# Designing a nanobody against XisI

The surface that the binder covers on XisI, a protein from Cyanophyceae, consists of a helix near the N-terminus, the loop after it and a neighboring strand. Nothing here is measured in a binding experiment: structures and outcomes alike are computed predictions.

Target sequence: MDKLTNYRQIIQNTLTKLDTIANSSSKKKLETCLIFDENHDHYLWMSIGWINKKKINNIQIHIRIKNERVYIEQDWTEIGITSQLLEAGIPKEDIVLAFHDPASRELTEFAIA

Starting nanobody: EVQLVESGGRLVRTGGSLRLSCAASGSISSITAMGWFRQAPGKEREVVALIFTKTGETWHADFVKGRFTISRDNAKNTVYLQMNSLKPEDTAVYYCAAIDTSRSKYYWGQGTQVTVSS

Backbone model:
């Protein structure tokens, strides 16, 4: 299996696992959904609904593949998606913490671009 | 549409074993994962195990790791849950689920009762 095919599988399986855990509870207040665009390598996990009369329409996680690396564009989860991707086998030199500006990325051990 | 029929739930003693089956029929080509969930009385439903249909990769929740094993017979479109070293806290209704991620849709079976006596 080539590198990018493996990364796509890891990303989709990890997000599917998160969605499955979130949807196991009958008492949850927000609907979640997965949006996978394999043609453009964008992978989204969204929350939709209402909390205290305020509309929620949020991207909780946005991952994309660019330049043969995995970009974490957004991650609002408490646990964090980066550690789960590392545990699943994506090396840190192929992960870009894209929610940091490019200069800030140089202060980490993750990829810069 | 996808239809799921679970079977195999019954009363067993602590330390016993049980195998659950889930037969899938209908428009199953779009299903990306299948799995087992459980719900004990008064508790939230929780995911037990998943199997990803394209790769065969499996995942098991920590509370069943080493005791339960999910597997699939592609020829029969059937998913199994082998349950070993059963404990009273495993008592629950077990549900089979099929997941179509492209449509953000979950299909659920009707459930099968597993009761573990001390």

Numbering is sequential along each chain, not by an antibody scheme. Each candidate mutates the template, meaning the best nanobody so far.

## The binder's CDR2 and CDR3 loops

Candidate 1 carries Glu57→Leu and Trp59→Ala in CDR2, and predicted affinity falls. It gives up a charge and a large ring, but neither it nor the starting design docks convincingly, so contacts cannot explain the result.

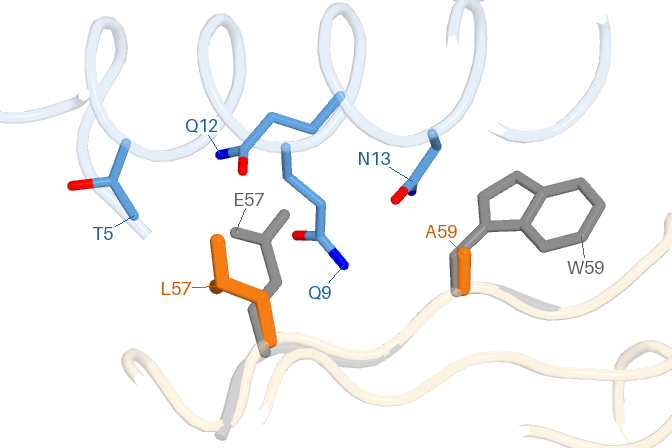
Glu57→Leu and Trp59→Ala near target Gln9, Gln12 and Asn13, with the old binder overlaid on the new pose, old side chains gray, new ones orange and target residues blue. The close-ups each come from a single predicted structure, whose polar contacts are dashed; a bond that most other predictions lack is treated as absent in the text.

Candidate 2 combines Phe52→Asn and Trp59→Asp in CDR2 with Thr101→Ala in CDR3, and is disfavored by the calculation. Aromatic side chains give way to small polar ones, and the binder's placement remains uncertain.

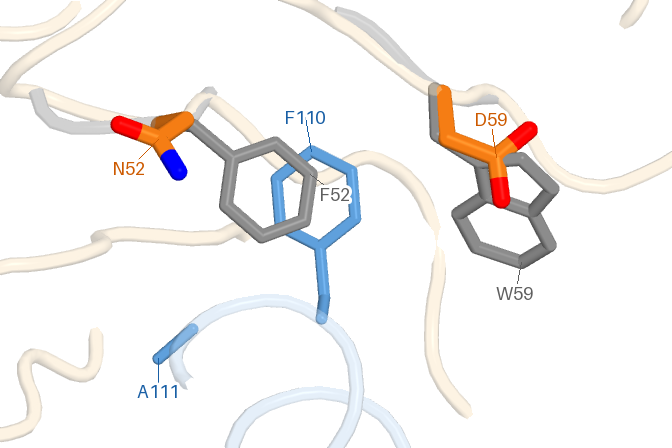
Phe52→Asn and Trp59→Asp near target Phe110 and Ala111, with the old binder overlaid on the new pose.

In candidate 3, Leu50→Thr in CDR2 and Thr101→Met in CDR3 are predicted to diminish binding. Again there is no reliable complex to interpret, and the starting design remains the template.

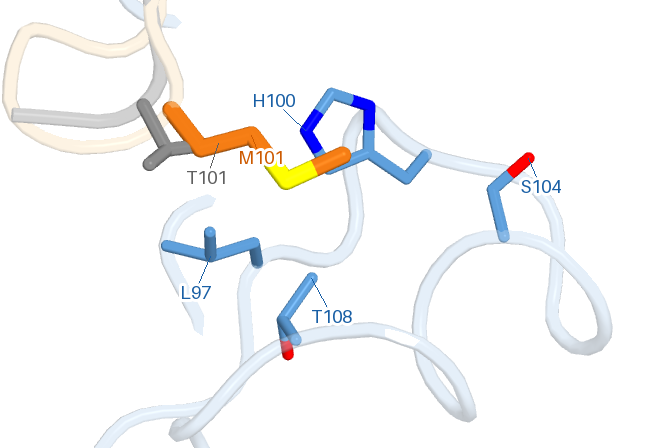
Thr101→Met near target Leu97, His100 and Ser104, with the old binder overlaid on the new pose.

With Lys54→Asn in CDR2 and Ile99→Asn in CDR3, candidate 4 sees predicted affinity rise sharply. The nanobody now settles on the helix: binder Asn54 hydrogen-bonds to target Asn13, while binder Asn99 hydrogen-bonds to target Asp19 and Thr20 and rests against the latter. A short amide can donate and accept hydrogen bonds, so it plausibly suits this polar patch better than isoleucine. The gain belongs to the pair, and both mutations enter the template.

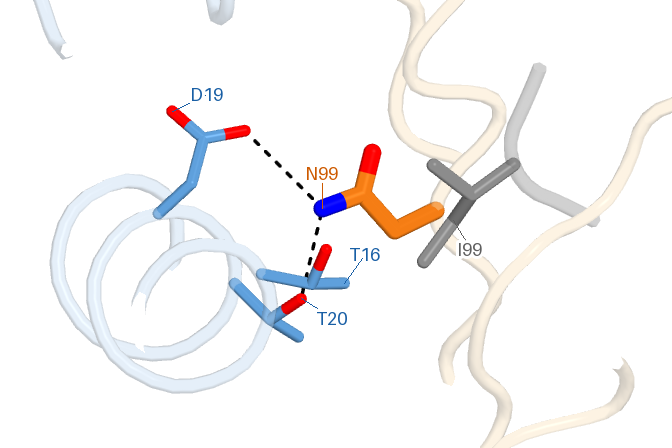
Ile99→Asn beside target Thr16, Asp19 and Thr20.

## The helix face, from Asn13 to Asn23

Candidate 5 introduces Phe52→Tyr in CDR2 and Tyr106→Trp in CDR3, and the calculation strongly disfavors it. In the template, Phe52 lies across target Asn13, Thr16 and Lys17, while Tyr106 packs against and hydrogen-bonds to target Asp19 and Asn23. The candidate has no dependable placement. Both positions stay aromatic, which suggests that exact shape or hydroxyl placement matters at one or both.

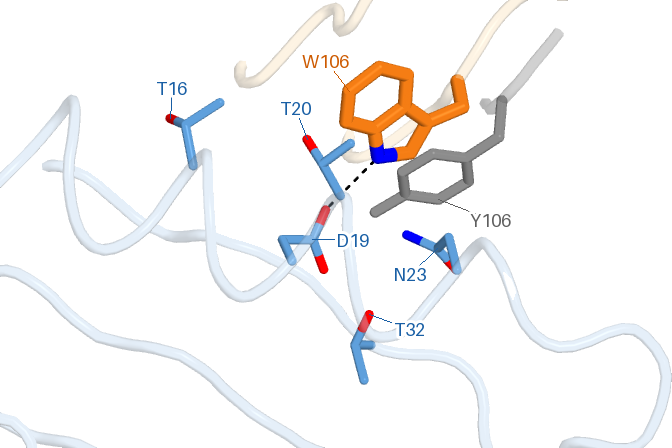
Tyr106→Trp beside target Asp19, Thr20 and Asn23.

Ala33→His in CDR1 and Tyr106→Ser make candidate 6, whose predicted affinity falls. Where alanine only grazes target Thr16 and Thr20, histidine packs against the first and hydrogen-bonds to the second. Serine, however, appears too short to replace the tyrosine's contacts with Asp19 and Asn23, and binder Phe37 leaves target Thr20 and Ile21. The new contacts seem not to cover these losses.

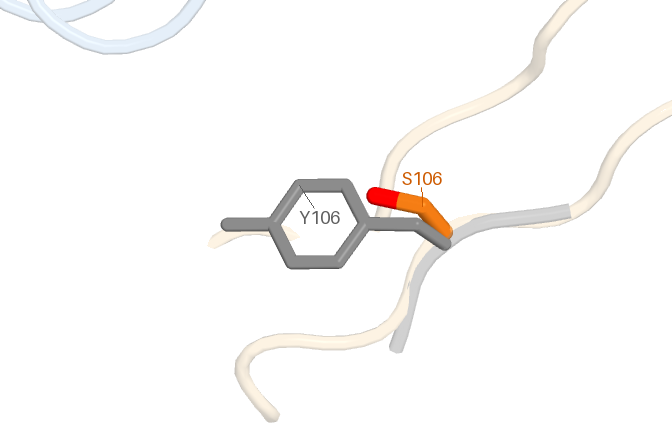
Tyr106→Ser with the old binder overlaid on the new pose and no target residue near enough to draw.

Candidate 7, with Phe52→Leu and Tyr106→Val, is disfavored by the calculation. Leucine keeps target Asn13 and Thr16 but loses Lys17, and valine touches Asn23 without the tyrosine's hydrogen bonds. Binder Phe37 again comes off the helix. The smaller side chains probably cover this face less completely.

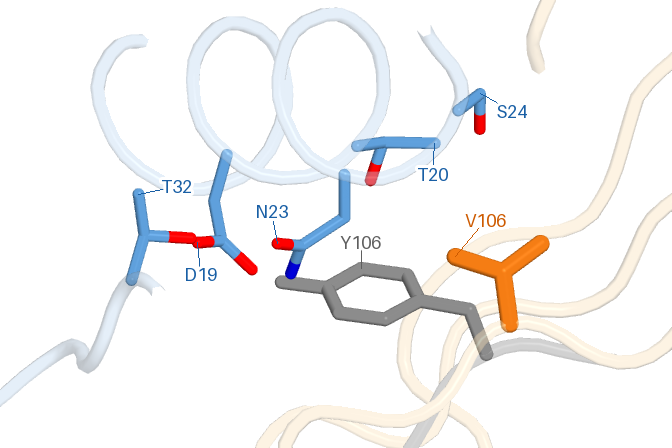
Tyr106→Val beside target Asp19, Thr20, Asn23 and Ser24.

For candidate 8, Leu50→Tyr and Thr101→Asn are predicted to diminish binding greatly. The template's Leu50 leans on target Lys17, and its Thr101 reaches Leu34 on the strand. After mutation the complex is no longer well defined. Crowding at the helix or an amide against the nonpolar leucine could be responsible, but the effects cannot be separated.

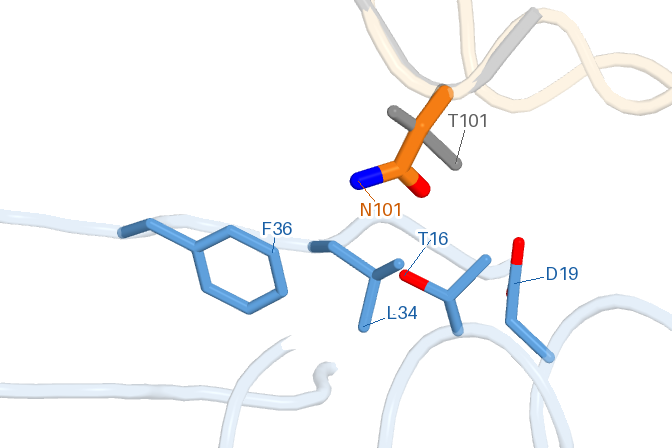
Thr101→Asn near target Thr16, Asp19, Leu34 and Phe36, with the candidate overlaid on the template's pose.

Candidate 9 pairs the reversion Asn99→Ile with Ser104→Trp in CDR3, and predicted affinity falls steeply. The hydrogen bonds from position 99 to target Asp19 and Thr20 disappear, and the binder shifts. Ser104 only brushes the strand at target Glu31 to Cys33, and neither new side chain finds a lasting partner. Losing the amide may unseat the loop, though the bulky tryptophan could contribute.

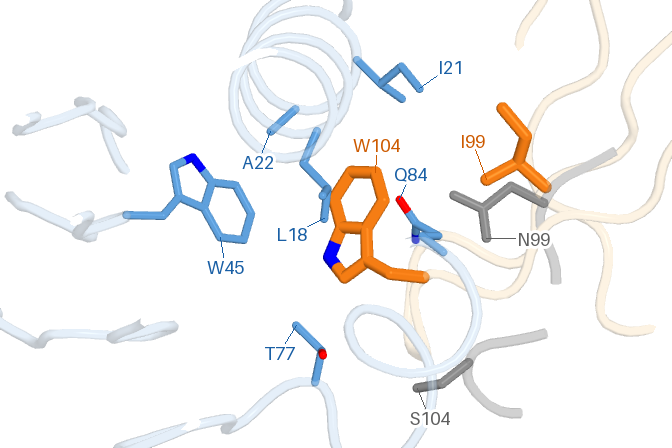
Ser104→Trp and Asn99→Ile near target Leu18, Ile21, Ala22 and Trp45, with the old binder overlaid on the new pose.

Asn54→Arg, Asn99→Ile and the CDR3 mutation Arg103→Asn form candidate 10, which the calculation disfavors. Position 54 trades its hydrogen bond with target Asn13 for a salt bridge with Glu38. Ile99 still meets target Thr20, but its side chain cannot hydrogen-bond, and position 103 makes no consistent contact in either form. The salt bridge apparently does not make up for the polar contacts lost along the helix.

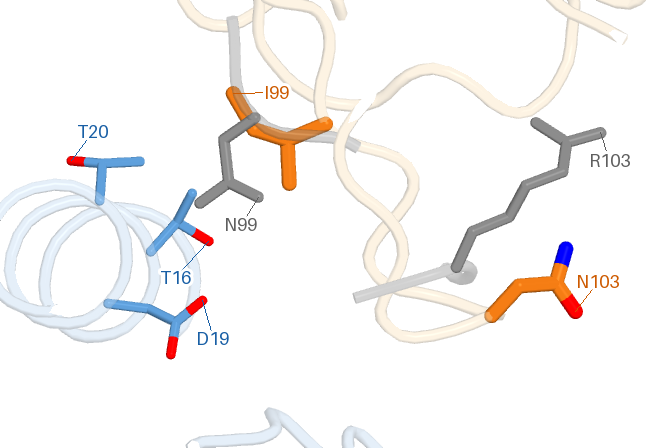
Asn99→Ile and Arg103→Asn with target Thr16, Asp19 and Thr20.

Candidate 11 carries Phe52→Gln and Asn99→His, and predicted affinity drops far below the template's. The phenyl ring over target Asn13, Thr16 and Lys17 goes together with the amide at Asp19 and Thr20, and no trustworthy arrangement emerges. Histidine can hydrogen-bond, but its larger ring may not fit where asparagine does.

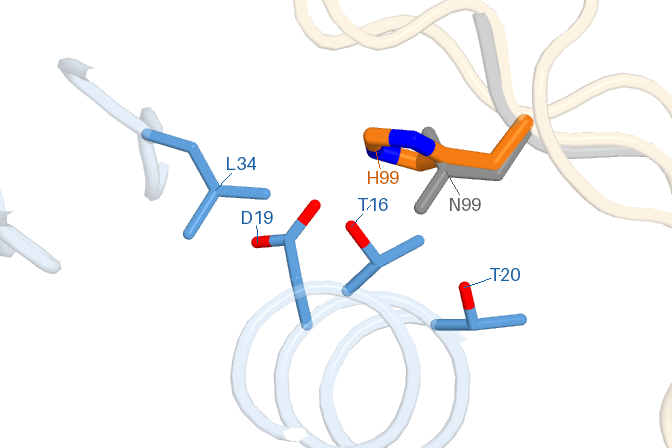
Asn99→His near target Thr16, Asp19 and Thr20, with the candidate overlaid on the template's pose.

In candidate 12, Thr101→Tyr and Tyr106→Gln are heavily disfavored by the calculation. The original side chains meet target Leu34 on the strand and Asp19 and Asn23 on the helix, respectively. The new ones cannot be placed reliably, so contacts do not reveal which mutation is costly.

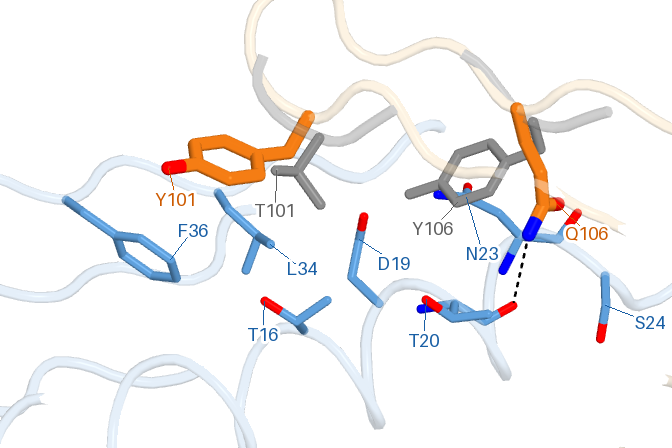
Tyr106→Gln and Thr101→Tyr near target Asp19, Asn23, Leu34 and Phe36.

Candidate 13 brings Asn99→Thr and Tyr106→Ala, which are predicted to diminish binding severely. The template's residues at these positions hydrogen-bond around target Asp19, and without them the docking becomes uncertain. Threonine is polar but shorter than asparagine and branched, so polarity alone may be insufficient, at least once the tyrosine is gone.

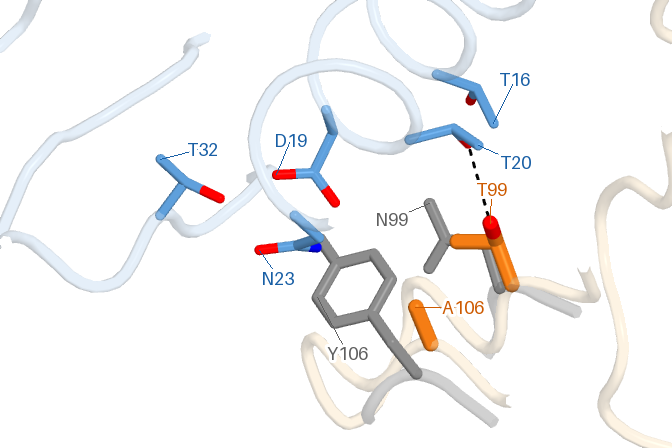
Asn99→Thr and Tyr106→Ala beside target Asp19, Thr20 and Asn23.

With Phe52→Ser and Tyr106→Val in candidate 14, predicted affinity falls sharply. The rings covering target Asn13 to Lys17 and Asp19 to Asn23 are removed, and no clear binding mode remains. Candidate 7 has the same valine but stays docked with leucine at 52, which suggests that nonpolar bulk there helps hold the helix.

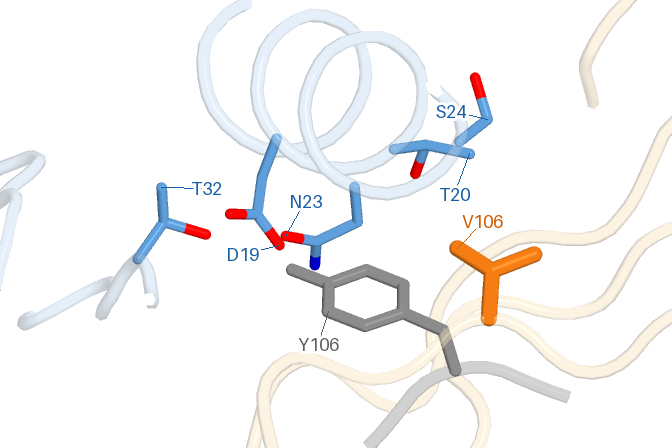
Tyr106→Val near target Asp19, Asn23, Ser24 and Thr32.

## Where the helix meets the strand

Candidate 15 makes Thr32→His in CDR1 and Ser104→Asn in CDR3, and predicted affinity rises. Threonine scarcely reaches target Thr16, whereas histidine packs against Gln12 and Thr16 and hydrogen-bonds to Asn13 and Thr16. Binder Asn104 turns a glancing approach to the strand into packing against target Cys33. Somewhat larger polar side chains seem to fill gaps at the rim, and both are carried into the template.

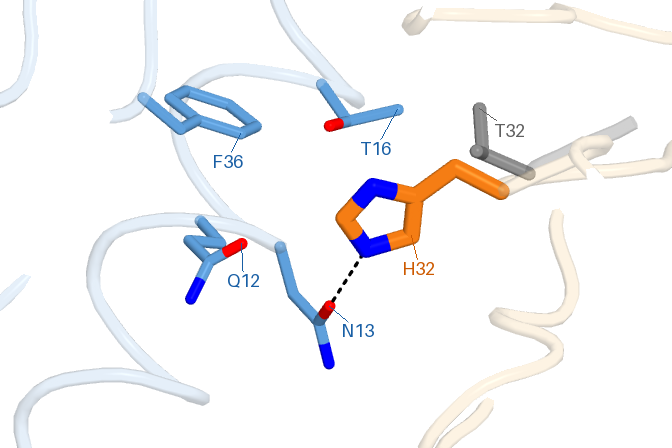
Thr32→His beside target Gln12, Asn13, Thr16 and Phe36.

Together in candidate 16, Asn54→Pro, Thr101→Tyr and Tyr106→Asn are predicted to boost binding. Where threonine touches target Thr16 and Leu34, Tyr101 lies along Leu34, Ile35 and Phe36 and hydrogen-bonds to the Phe36 backbone. A ring with a hydroxyl plausibly suits a strand offering nonpolar side chains and an accessible backbone. Asn106 gives up the tyrosine's hydrogen bonds to target Asp19 and Asn23, but bonds to the Thr20 backbone and packs against Thr20 and Asn23.

Pro54 loses the hydrogen bond to target Asn13 and only skims Gln9, while binder His32 exchanges its helix hydrogen bonds for packing against target Phe36. Tyr101 also occurs in the disfavored candidate 12, so its value probably depends on the accompanying residues. All three mutations join the template.

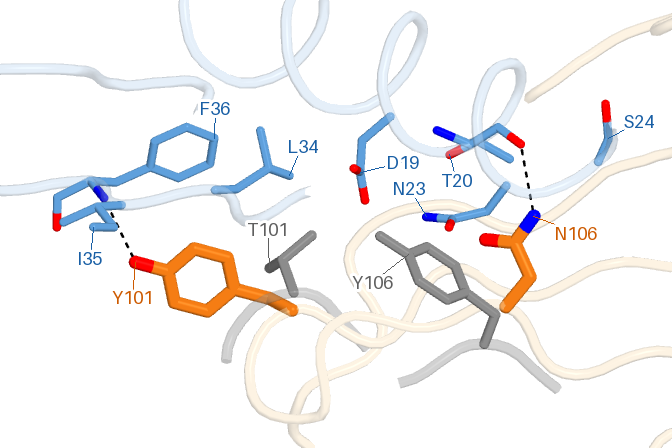
Tyr106→Asn and Thr101→Tyr with target Thr20, Asn23, Leu34, Ile35 and Phe36.

Candidate 17, bearing Asn99→Ile and Asn106→Leu, is strongly disfavored by the calculation. The template's amides hydrogen-bond around target Asp19 and Thr20. Hydrocarbon side chains of similar size cannot do so, a likely reason that the binder loses its defined position.

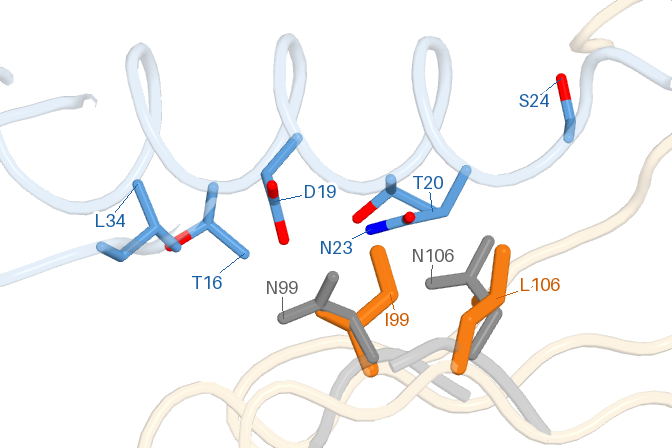
Asn99→Ile and Asn106→Leu near target Asp19, Thr20 and Asn23, with the candidate overlaid on the template's pose.

His32→Leu and Asn104→Val give candidate 18, and predicted affinity falls. Position 32 moves from target Phe36 to Thr16. Position 104 leaves target Cys33 for Glu31 and gains a backbone hydrogen bond with Asn23. Contact with Cys33 and Phe36 may be worth more than these replacements, though the contacts alone do not settle it.

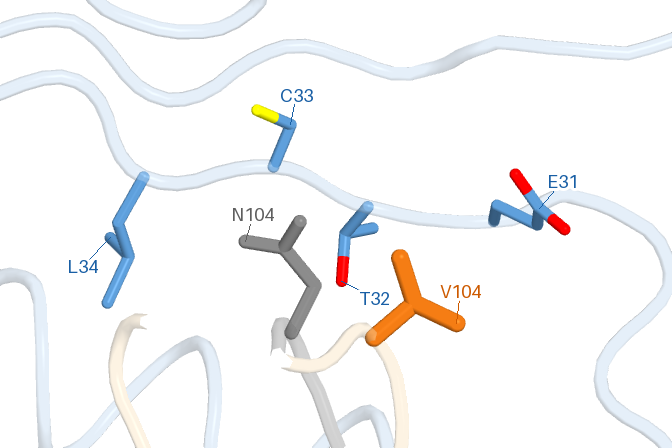
Asn104→Val beside target Glu31, Thr32, Cys33 and Leu34.

## The whole interface

The best design is candidate 16, with predicted affinity far above that of the start. It carries Thr32→His, Lys54→Pro, Ile99→Asn, Thr101→Tyr, Ser104→Asn and Tyr106→Asn.

Final sequence: EVQLVESGGRLVRTGGSLRLSCAASGSISSIHAMGWFRQAPGKEREVVALIFTPTGETWHADFVKGRFTISRDNAKNTVYLQMNSLKPEDTAVYYCAANDYSRNKNYWGQGTQVTVSS

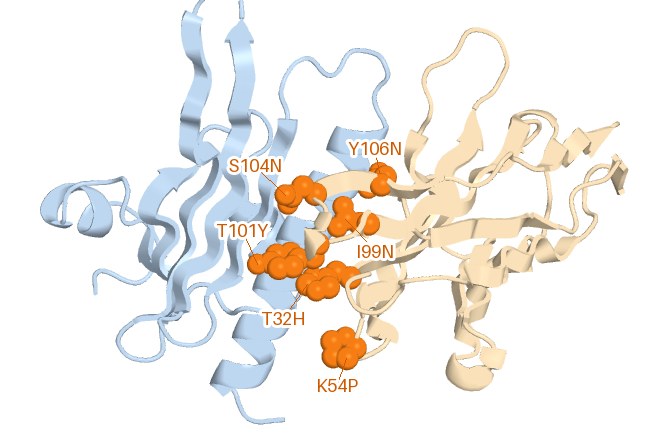
The final complex, with the target pale blue, the binder pale orange and side chains that differ from the start as orange spheres.

The predictions favor a hydrogen-bonding center on the helix: asparagine at binder position 99 facing target Asp19 and Thr20, and at 106 a residue that also bonds to the helix, as asparagine or the earlier tyrosine does. Around it they favor nonpolar cover, with binder Phe52, Leu50 and Trp59 gathered at target Lys17, and framework Phe37, Val47 and Trp108 over the stretch from Thr20 to Ser24. Framework Glu44 pairs with target Lys27 in the loop.

Along the strand, the favored combination puts binder Tyr101 against target Leu34 to Phe36, His32 against Phe36 and Asn104 against Cys33. Position 54 appears able to do without a hydrogen bond.

The calculation disfavors candidates that replace Asn99 or Phe52, or that put serine or an aliphatic side chain at 106. Because every candidate changes several residues, these preferences describe combinations more securely than single mutations.